The nanobody covers a mostly nonpolar face of the molybdopterin synthase sulfur carrier subunit from Dictyosteliales. This surface runs from a short, charged stretch of helix across several strands and loops to the tail that ends in two glycines.

Target sequence: MSNQFKILLFAKVKEVIGKDSIFIDLPLDESTSFNLIRKLKHIYPQISSTLEVSLLAVNQEYISRDQDIKINSNDEIAIIPPVSGG

Starting nanobody (VHH): QVQLVESGGGLVQAGGSLRLSCAASESISSLSLVGWFRQAPGPEREFVATIIIDVDKTYYRNSVKGRFTISRDNAKNTVYLQMNNMKPEDTAVYYCAALKDNGDDDEPDISYWGQGTQVTVSS

Backbone model:
């Protein structure tokens, strides 16, 4: 059993991937933010470095990258572009 | 070169409100996002709120969601942070930041930062 997640993309990440959003499947028992990021880096290695500095948002709320949370298929998930060069 | 100038900081009692302004030197519509960050003594600079300009979507740090509202006025080239029900832990220097698409897929987008405005919440 798996969940499908819609990931909203903006700015440089959207430009590199060429889509406003993408879909990621995770097993039901692995539906967490850490596993989501890990799978994104695997499928889209070209954005891995940008992902490390980007903000993750779930339902319009910032989620710390050091905090692993449960995510559900109805959640709105977004990768918020980085605002720092240094 | 985008210049950002914050204003509206100051001293407020807990439970009070302040509105911060971030005036941009060029049209807000030419930016991909504008956001607010803050730095308190000790911890790193932390995300507060951002607005994605072309789709008008907003995102917030958990601890401020429901109390703070980010908005914009394109005619004034200004982004606002309305801070309500303020708490002592909101005390920080608040920075406006913006991201501008440089048009080159090989290069990161360009980030711009203001100089900061002090916000102090007394108990």
């Amino acid at each position: 059993m798996s969940n499908q997640f819609k990931i909203l993309l903006f700015a440089k990440v959207k430009e590199v991937i060429g889509k406003d959003s993408i879909f990621i499947d995770l097993p039901l028992d692995e539906s967490t933010s850490f596993n989501l990021i890990r799978k994104l880096k695997h499928i889209y290695p070209q954005i891995s470095s940008t992902l490390e500095v980007s903000l993750l948002a779930v339902n319009q709320e910032y989620i710390s990258r050091d905090q692993d949370i449960k995510i559900n298929s109805n959640d709105e998930i977004a990768i918020i572009p980085p605002v720092s060069g240094g | 070169q985008v210049q950002l100038v914050e204003s509206g900081g100051g001293l407020v009692q807990a439970g009070g409100s302040l509105r911060l302004s971030c005036a941009a030197s060029e049209s807000i519509s030419s930016l991909s996002l504008v956001g607010w960050f803050r730095q308190a003594p000790g911890p790193e600079r932390e995300f507060v709120a951002t607005i994605i300009i072309d789709v008008d979507k907003t995102y917030y740090r958990n601890s401020v969601k429901g109390r703070f509202t980010i908005s914009r006025d394109n005619a004034k080239n200004t982004v606002y942070l309305q801070m309500n029900n303020m708490k002592p832990e909101d005390t920080a220097v608040y920075y406006c930041a913006a991201l501008k698409d440089n048009g080159d897929d090989d290069e990161p987008d360009i980030s711009y930062w203001g100089q900061g405005t002090q916000v102090t919440v007394s108990s």

Residues are numbered sequentially along each chain, with no antibody numbering scheme. All structures and effects on binding here come from computer prediction, and none is measured.

At the start, the binder's CDR2 lies over the target's strands and F10, while CDR3 reaches the target's P81 and the helix carrying K12 and E15. The binder's framework contributes too: F47 rests on the target's L55 and Y62, and F37 and W113 meet the target's V83. Each design is compared with the template, meaning the best design up to that point.

The first design combines L33I in CDR1, K57R in CDR2 and E107S in CDR3, and it ranks worse than the starting nanobody. R57 keeps the salt bridge to the target's E76, but leaves L8 to lie against Q60 and hydrogen bond with it. I33, like the leucine, only grazes the target, and S107 retains a backbone hydrogen bond to the target's K12. In the framework, K65 gains contact with the target's E61, while W113 loses its packing on S84. No single mutation can be blamed, and all are dropped.

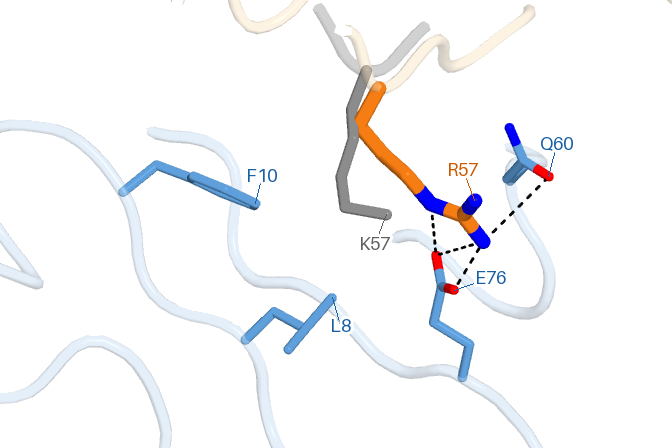
K57R with the target's L8, F10, Q60 and E76; in the close-ups, the old side chain is gray, the new one orange and the target's residues blue. Throughout, dashed lines are the polar contacts of just the one model drawn; the text counts only contacts that most of the models share.

Y59M, in CDR2, is predicted to impair binding severely. The tyrosine spans the target's A57, Q60, A78 and I80, whereas the methionine variant cannot be placed reliably on the target. A broad, rigid ring probably covers this patch of small and aliphatic side chains in a way that a flexible chain cannot. Y59 stays.

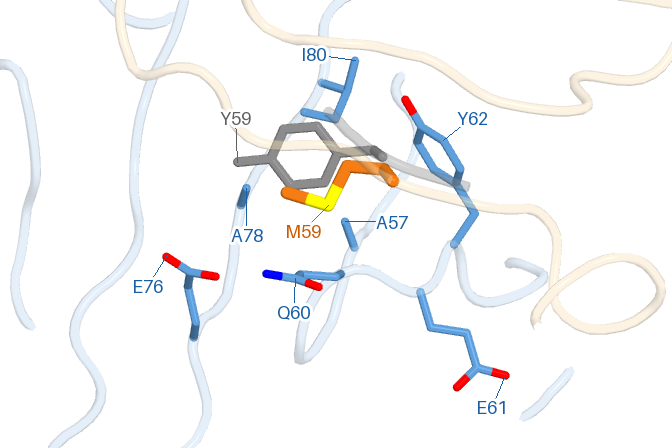
Y59M with the target's A57, Q60, E61, Y62, E76, A78 and I80.

With S32Q in CDR1, predicted affinity rises. Serine hardly reaches the target's A11, while the longer glutamine settles against it. The gain plausibly comes from filling a little space beside that loop, and Q32 enters the template.

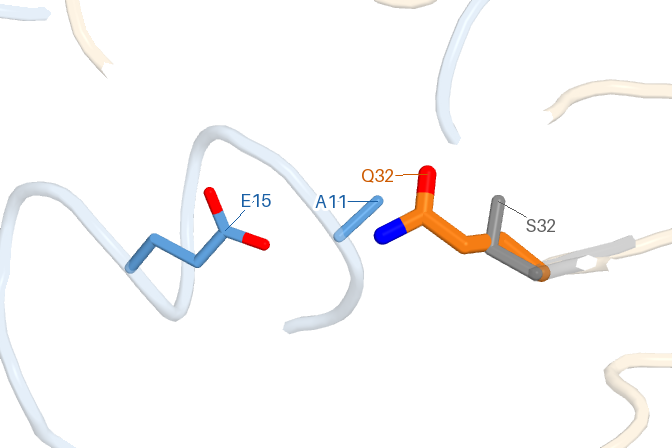
S32Q beside the target's A11 and E15.

E107K reverses a charge in CDR3 and leaves the ranking about where it was. Both residues hydrogen bond to the target's K12 through their backbone, an interaction that needs no particular side chain. The template keeps E107.

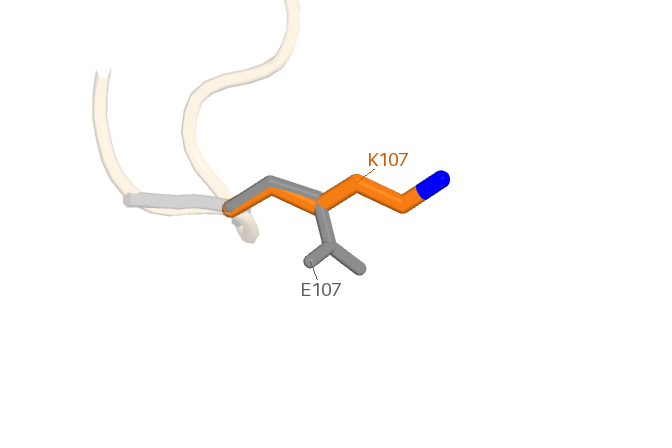
E107K, with no target residue near enough to be drawn.

Another CDR3 charge reversal, D105R, is predicted to bind better. The aspartate sits close to the target's E15, placing like charges together. Arginine instead lies against E15 and hydrogen bonds to its backbone. Relief of repulsion and the added contact are both likely contributors, though no salt bridge is seen. R105 joins Q32 in the template.

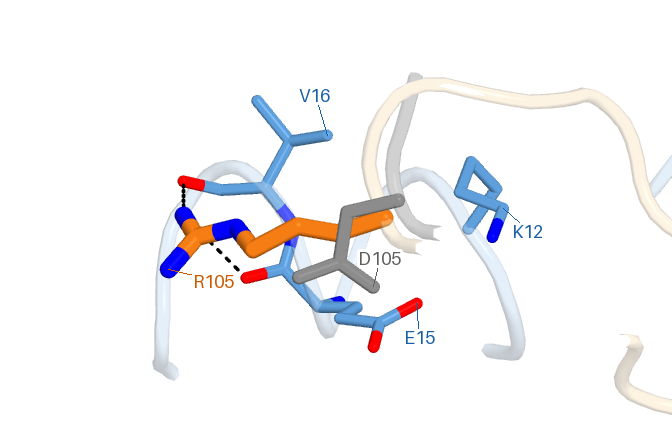
D105R with the target's K12, E15 and V16.

D101H, in the same loop, makes no appreciable difference to predicted binding. This aspartate also lies near the target's E15, but the histidine that replaces it only brushes K12 and E15. Removing a nearby negative charge is apparently not enough here, and the mutation is set aside.

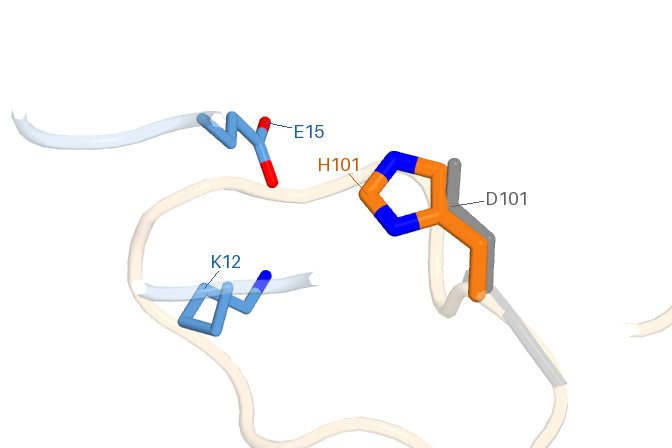
D101H with the target's K12 and E15.

E107K comes up again, now on the template containing R105, and the design ranks about the same. The backbone hydrogen bond to the target's K12 persists as before, with no new side-chain contact. The template is unchanged.

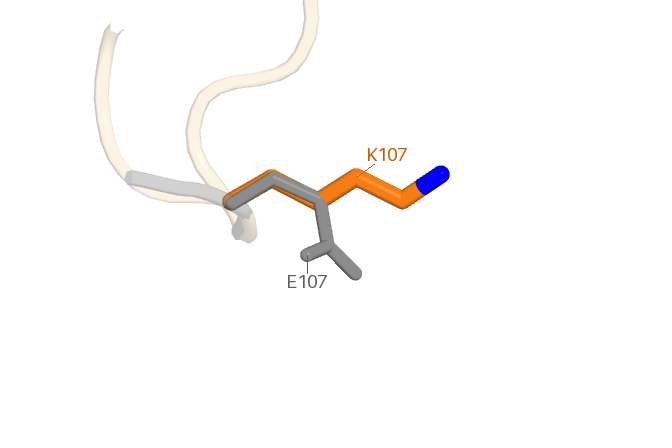
E107K, with no target residue within drawing range.

L99F, near the beginning of CDR3, ranks far worse. Leucine rests on the target's P81, and with phenylalanine the prediction finds no dependable arrangement of the complex. The larger, flatter side chain may not fit beside the proline, although there are no variant contacts to confirm this. L99 is retained.

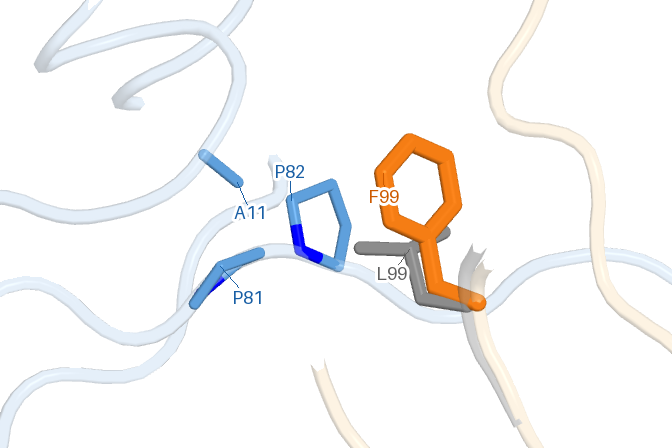
L99F laid onto the earlier design's pose, with the target's A11, P81 and P82.

Predicted affinity falls when T58Q in CDR2 is combined with L99N and D109E in CDR3. N99 gives up the nonpolar contact with the target's P81 for a hydrogen bond to the backbone of P82. E109 lies against the target's K12 and bonds to its backbone, but lacks the aspartate's salt bridge. The binder's position 58 makes only glancing contact with Q60 either way, and its Y59 loses a contact that it has in the template with the target's F10. Reduced nonpolar packing is a reasonable explanation, but the mutations cannot be separated, and none is kept.

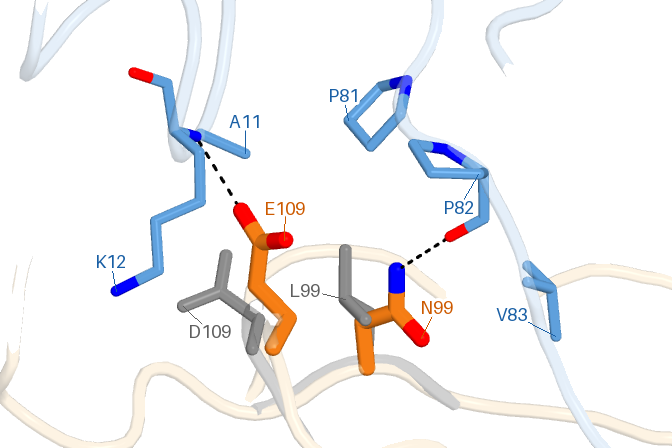
D109E and L99N with the target's A11, K12, P81, P82 and V83.

The CDR3 mutations L99A, D104S and S111Y together are predicted to bind far worse. No trustworthy model of the complex emerges, so only the old contacts offer clues. Alanine is probably too short to replace leucine against the target's P81, and tyrosine adds bulk where the binder's S111 fits against S84 and hydrogen bonds to its backbone. D104 meets the target's K12 through its own backbone. Any of these changes could contribute, and the design is discarded.

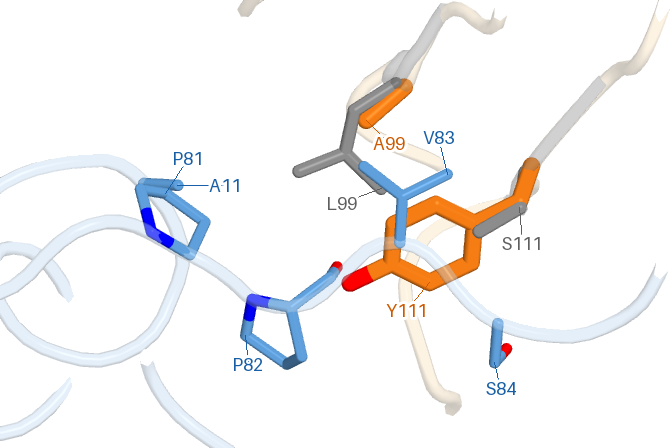
S111Y and L99A laid onto the earlier design's pose, with the target's A11, P81, P82, V83 and S84.

D104P leaves predicted affinity essentially level. The backbone hydrogen bond to the target's K12 survives, presumably through the carbonyl, since proline has no amide hydrogen to donate. Elsewhere, the binder's D101 gains a salt bridge to K12 and its R45 bonds to the backbone of the target's G86. These additions bring no net benefit, and D104 remains.

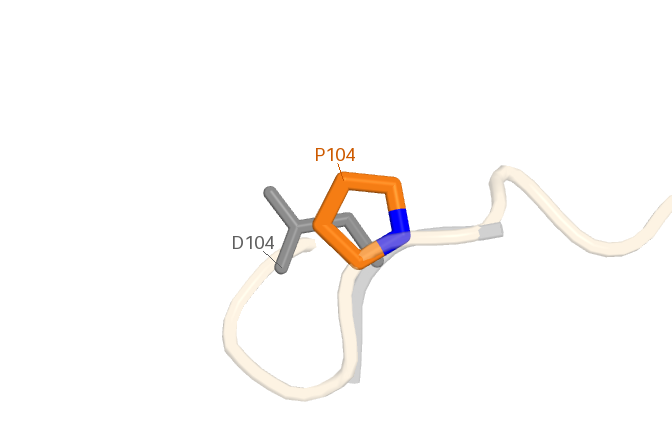
D104P, with no target residue close enough to appear.

The design with Y59V ranks worse. Valine still touches the target's A57, Q60 and I80 and picks up E61 and Y62, but it loses F10 and A78. A new hydrogen bond from the binder's T58 to Q60 and a salt bridge from its D101 to K12 do not make up the difference. Together with the methionine result, this suggests that the site needs the reach and shape of the ring as well as nonpolar character. The tyrosine is kept.

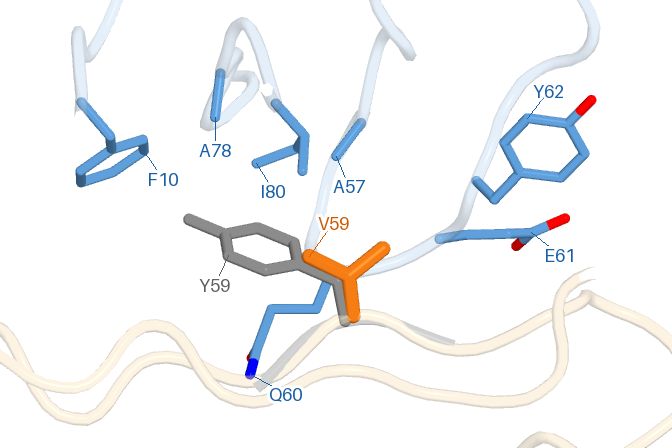
Y59V with the target's F10, A57, Q60, E61, Y62, A78 and I80.

Combining D101H, N102S and E107K in CDR3 is predicted to improve binding. H101 now hydrogen bonds to the target's E15. S102 has no consistent target contact, where asparagine grazed K12, and K107 keeps the usual backbone bond. The target's K12 gains a backbone hydrogen bond from the binder's R105, while losing the one from D104 and the salt bridge with D109. D101H and E107K are each neutral alone, and N102S is never tested alone, so the gain belongs to the set. A less acidic loop may settle more comfortably against E15. All three mutations pass into the template.

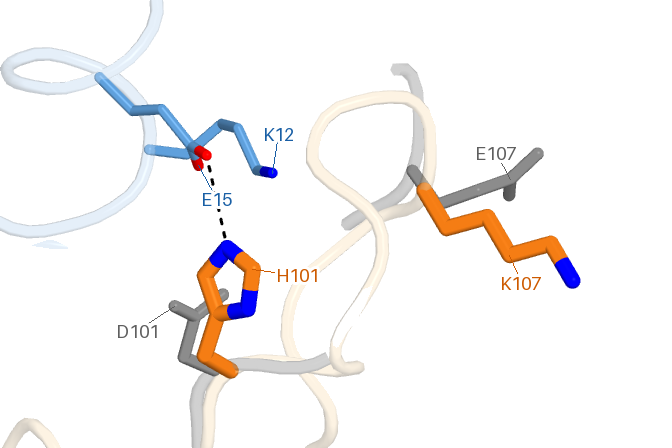
D101H and E107K with the target's K12 and E15.

Shortening a CDR1 side chain with L33V is predicted to impair binding. Valine touches the target's P81 as leucine does in the template, but the binder's L99 loses its own contact with that proline, while its K57 gains one with the target's F10. L33 may therefore help hold L99 in place. The earlier design containing isoleucine, also branched close to the backbone, fits this reading without proving it. Leucine stays.

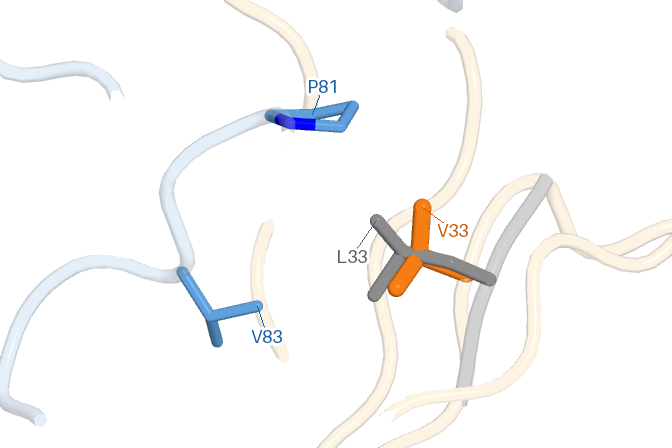
L33V with the target's P81 and V83.

D54S, in CDR2, ranks on a par with the template. Serine gives up the salt bridge to the target's K14 and makes no lasting contact of its own, and the binder's neighboring V55 comes away from the target's F10. The contacts alone do not explain why these losses cost so little. The mutation is not adopted.

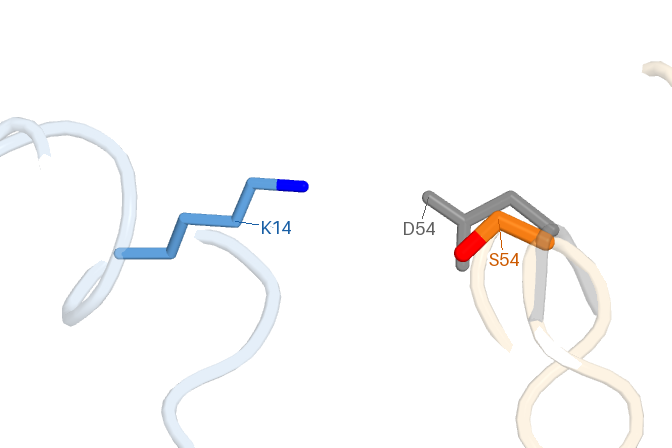
D54S with the target's K14.

With D54N, predicted affinity again holds steady. Asparagine is about the size of aspartate but uncharged, and it only skims the target's K14. Both substitutions suggest that this salt bridge adds little, as is common when water competes for the charged groups. The template keeps D54.

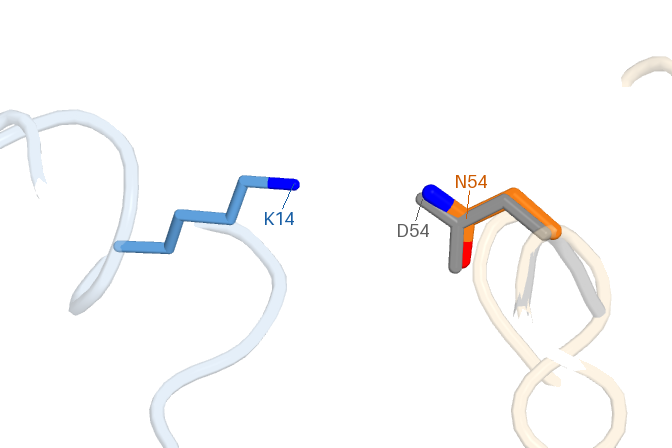
D54N with the target's K14.

The best design overall carries S32Q, D101H, N102S, D105R and E107K. It ranks far better than the starting nanobody, and its interface is predicted with confidence.

Final sequence: QVQLVESGGGLVQAGGSLRLSCAASESISSLQLVGWFRQAPGPEREFVATIIIDVDKTYYRNSVKGRFTISRDNAKNTVYLQMNNMKPEDTAVYYCAALKHSGDRDKPDISYWGQGTQVTVSS

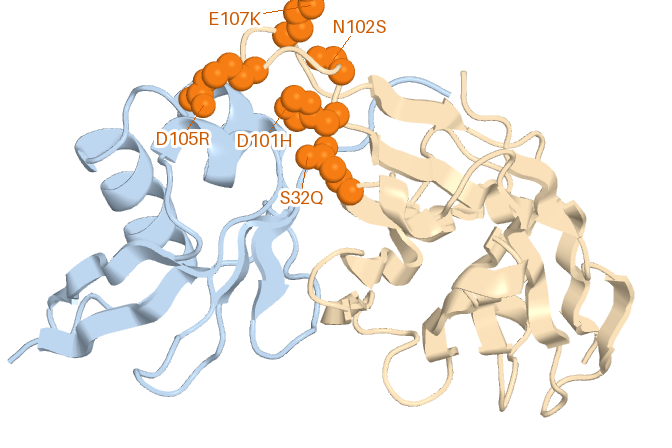
The whole final complex, with the target pale blue, the binder pale orange and the side chains that differ from the start as orange spheres.

The predictions favor a binder that preserves close nonpolar packing across the middle of this face. Tyrosine at binder position 59 covers the target's F10, A57, Q60, A78 and I80, and neither methionine nor valine replaces it. Leucines at binder positions 33 and 99 suit the target's P81. Valine at 33 ranks worse, as does every design that changes 99, although only phenylalanine is tested there alone. Around this core, the binder's F47 covers L55 and Y62, its F37 and W113 hold the target's tail, and its Y60 pairs through the backbone with Q60 and Y62. These framework positions are never varied, so their importance is inferred from contacts only.

The predicted gains lie near the target's A11, K12 and E15. They favor glutamine at binder position 32 to reach A11, arginine at 105 against E15, and H101, S102 and K107 as a group. The binder's positions 54, 104 and 107 tolerate the single changes tried, so the K14 salt bridge and the side chains behind those backbone bonds appear to matter little. On these predictions, the things to avoid are an acidic side chain at 105, loss of the ring at 59, and changes to the size or shape of the leucines that meet the target's P81.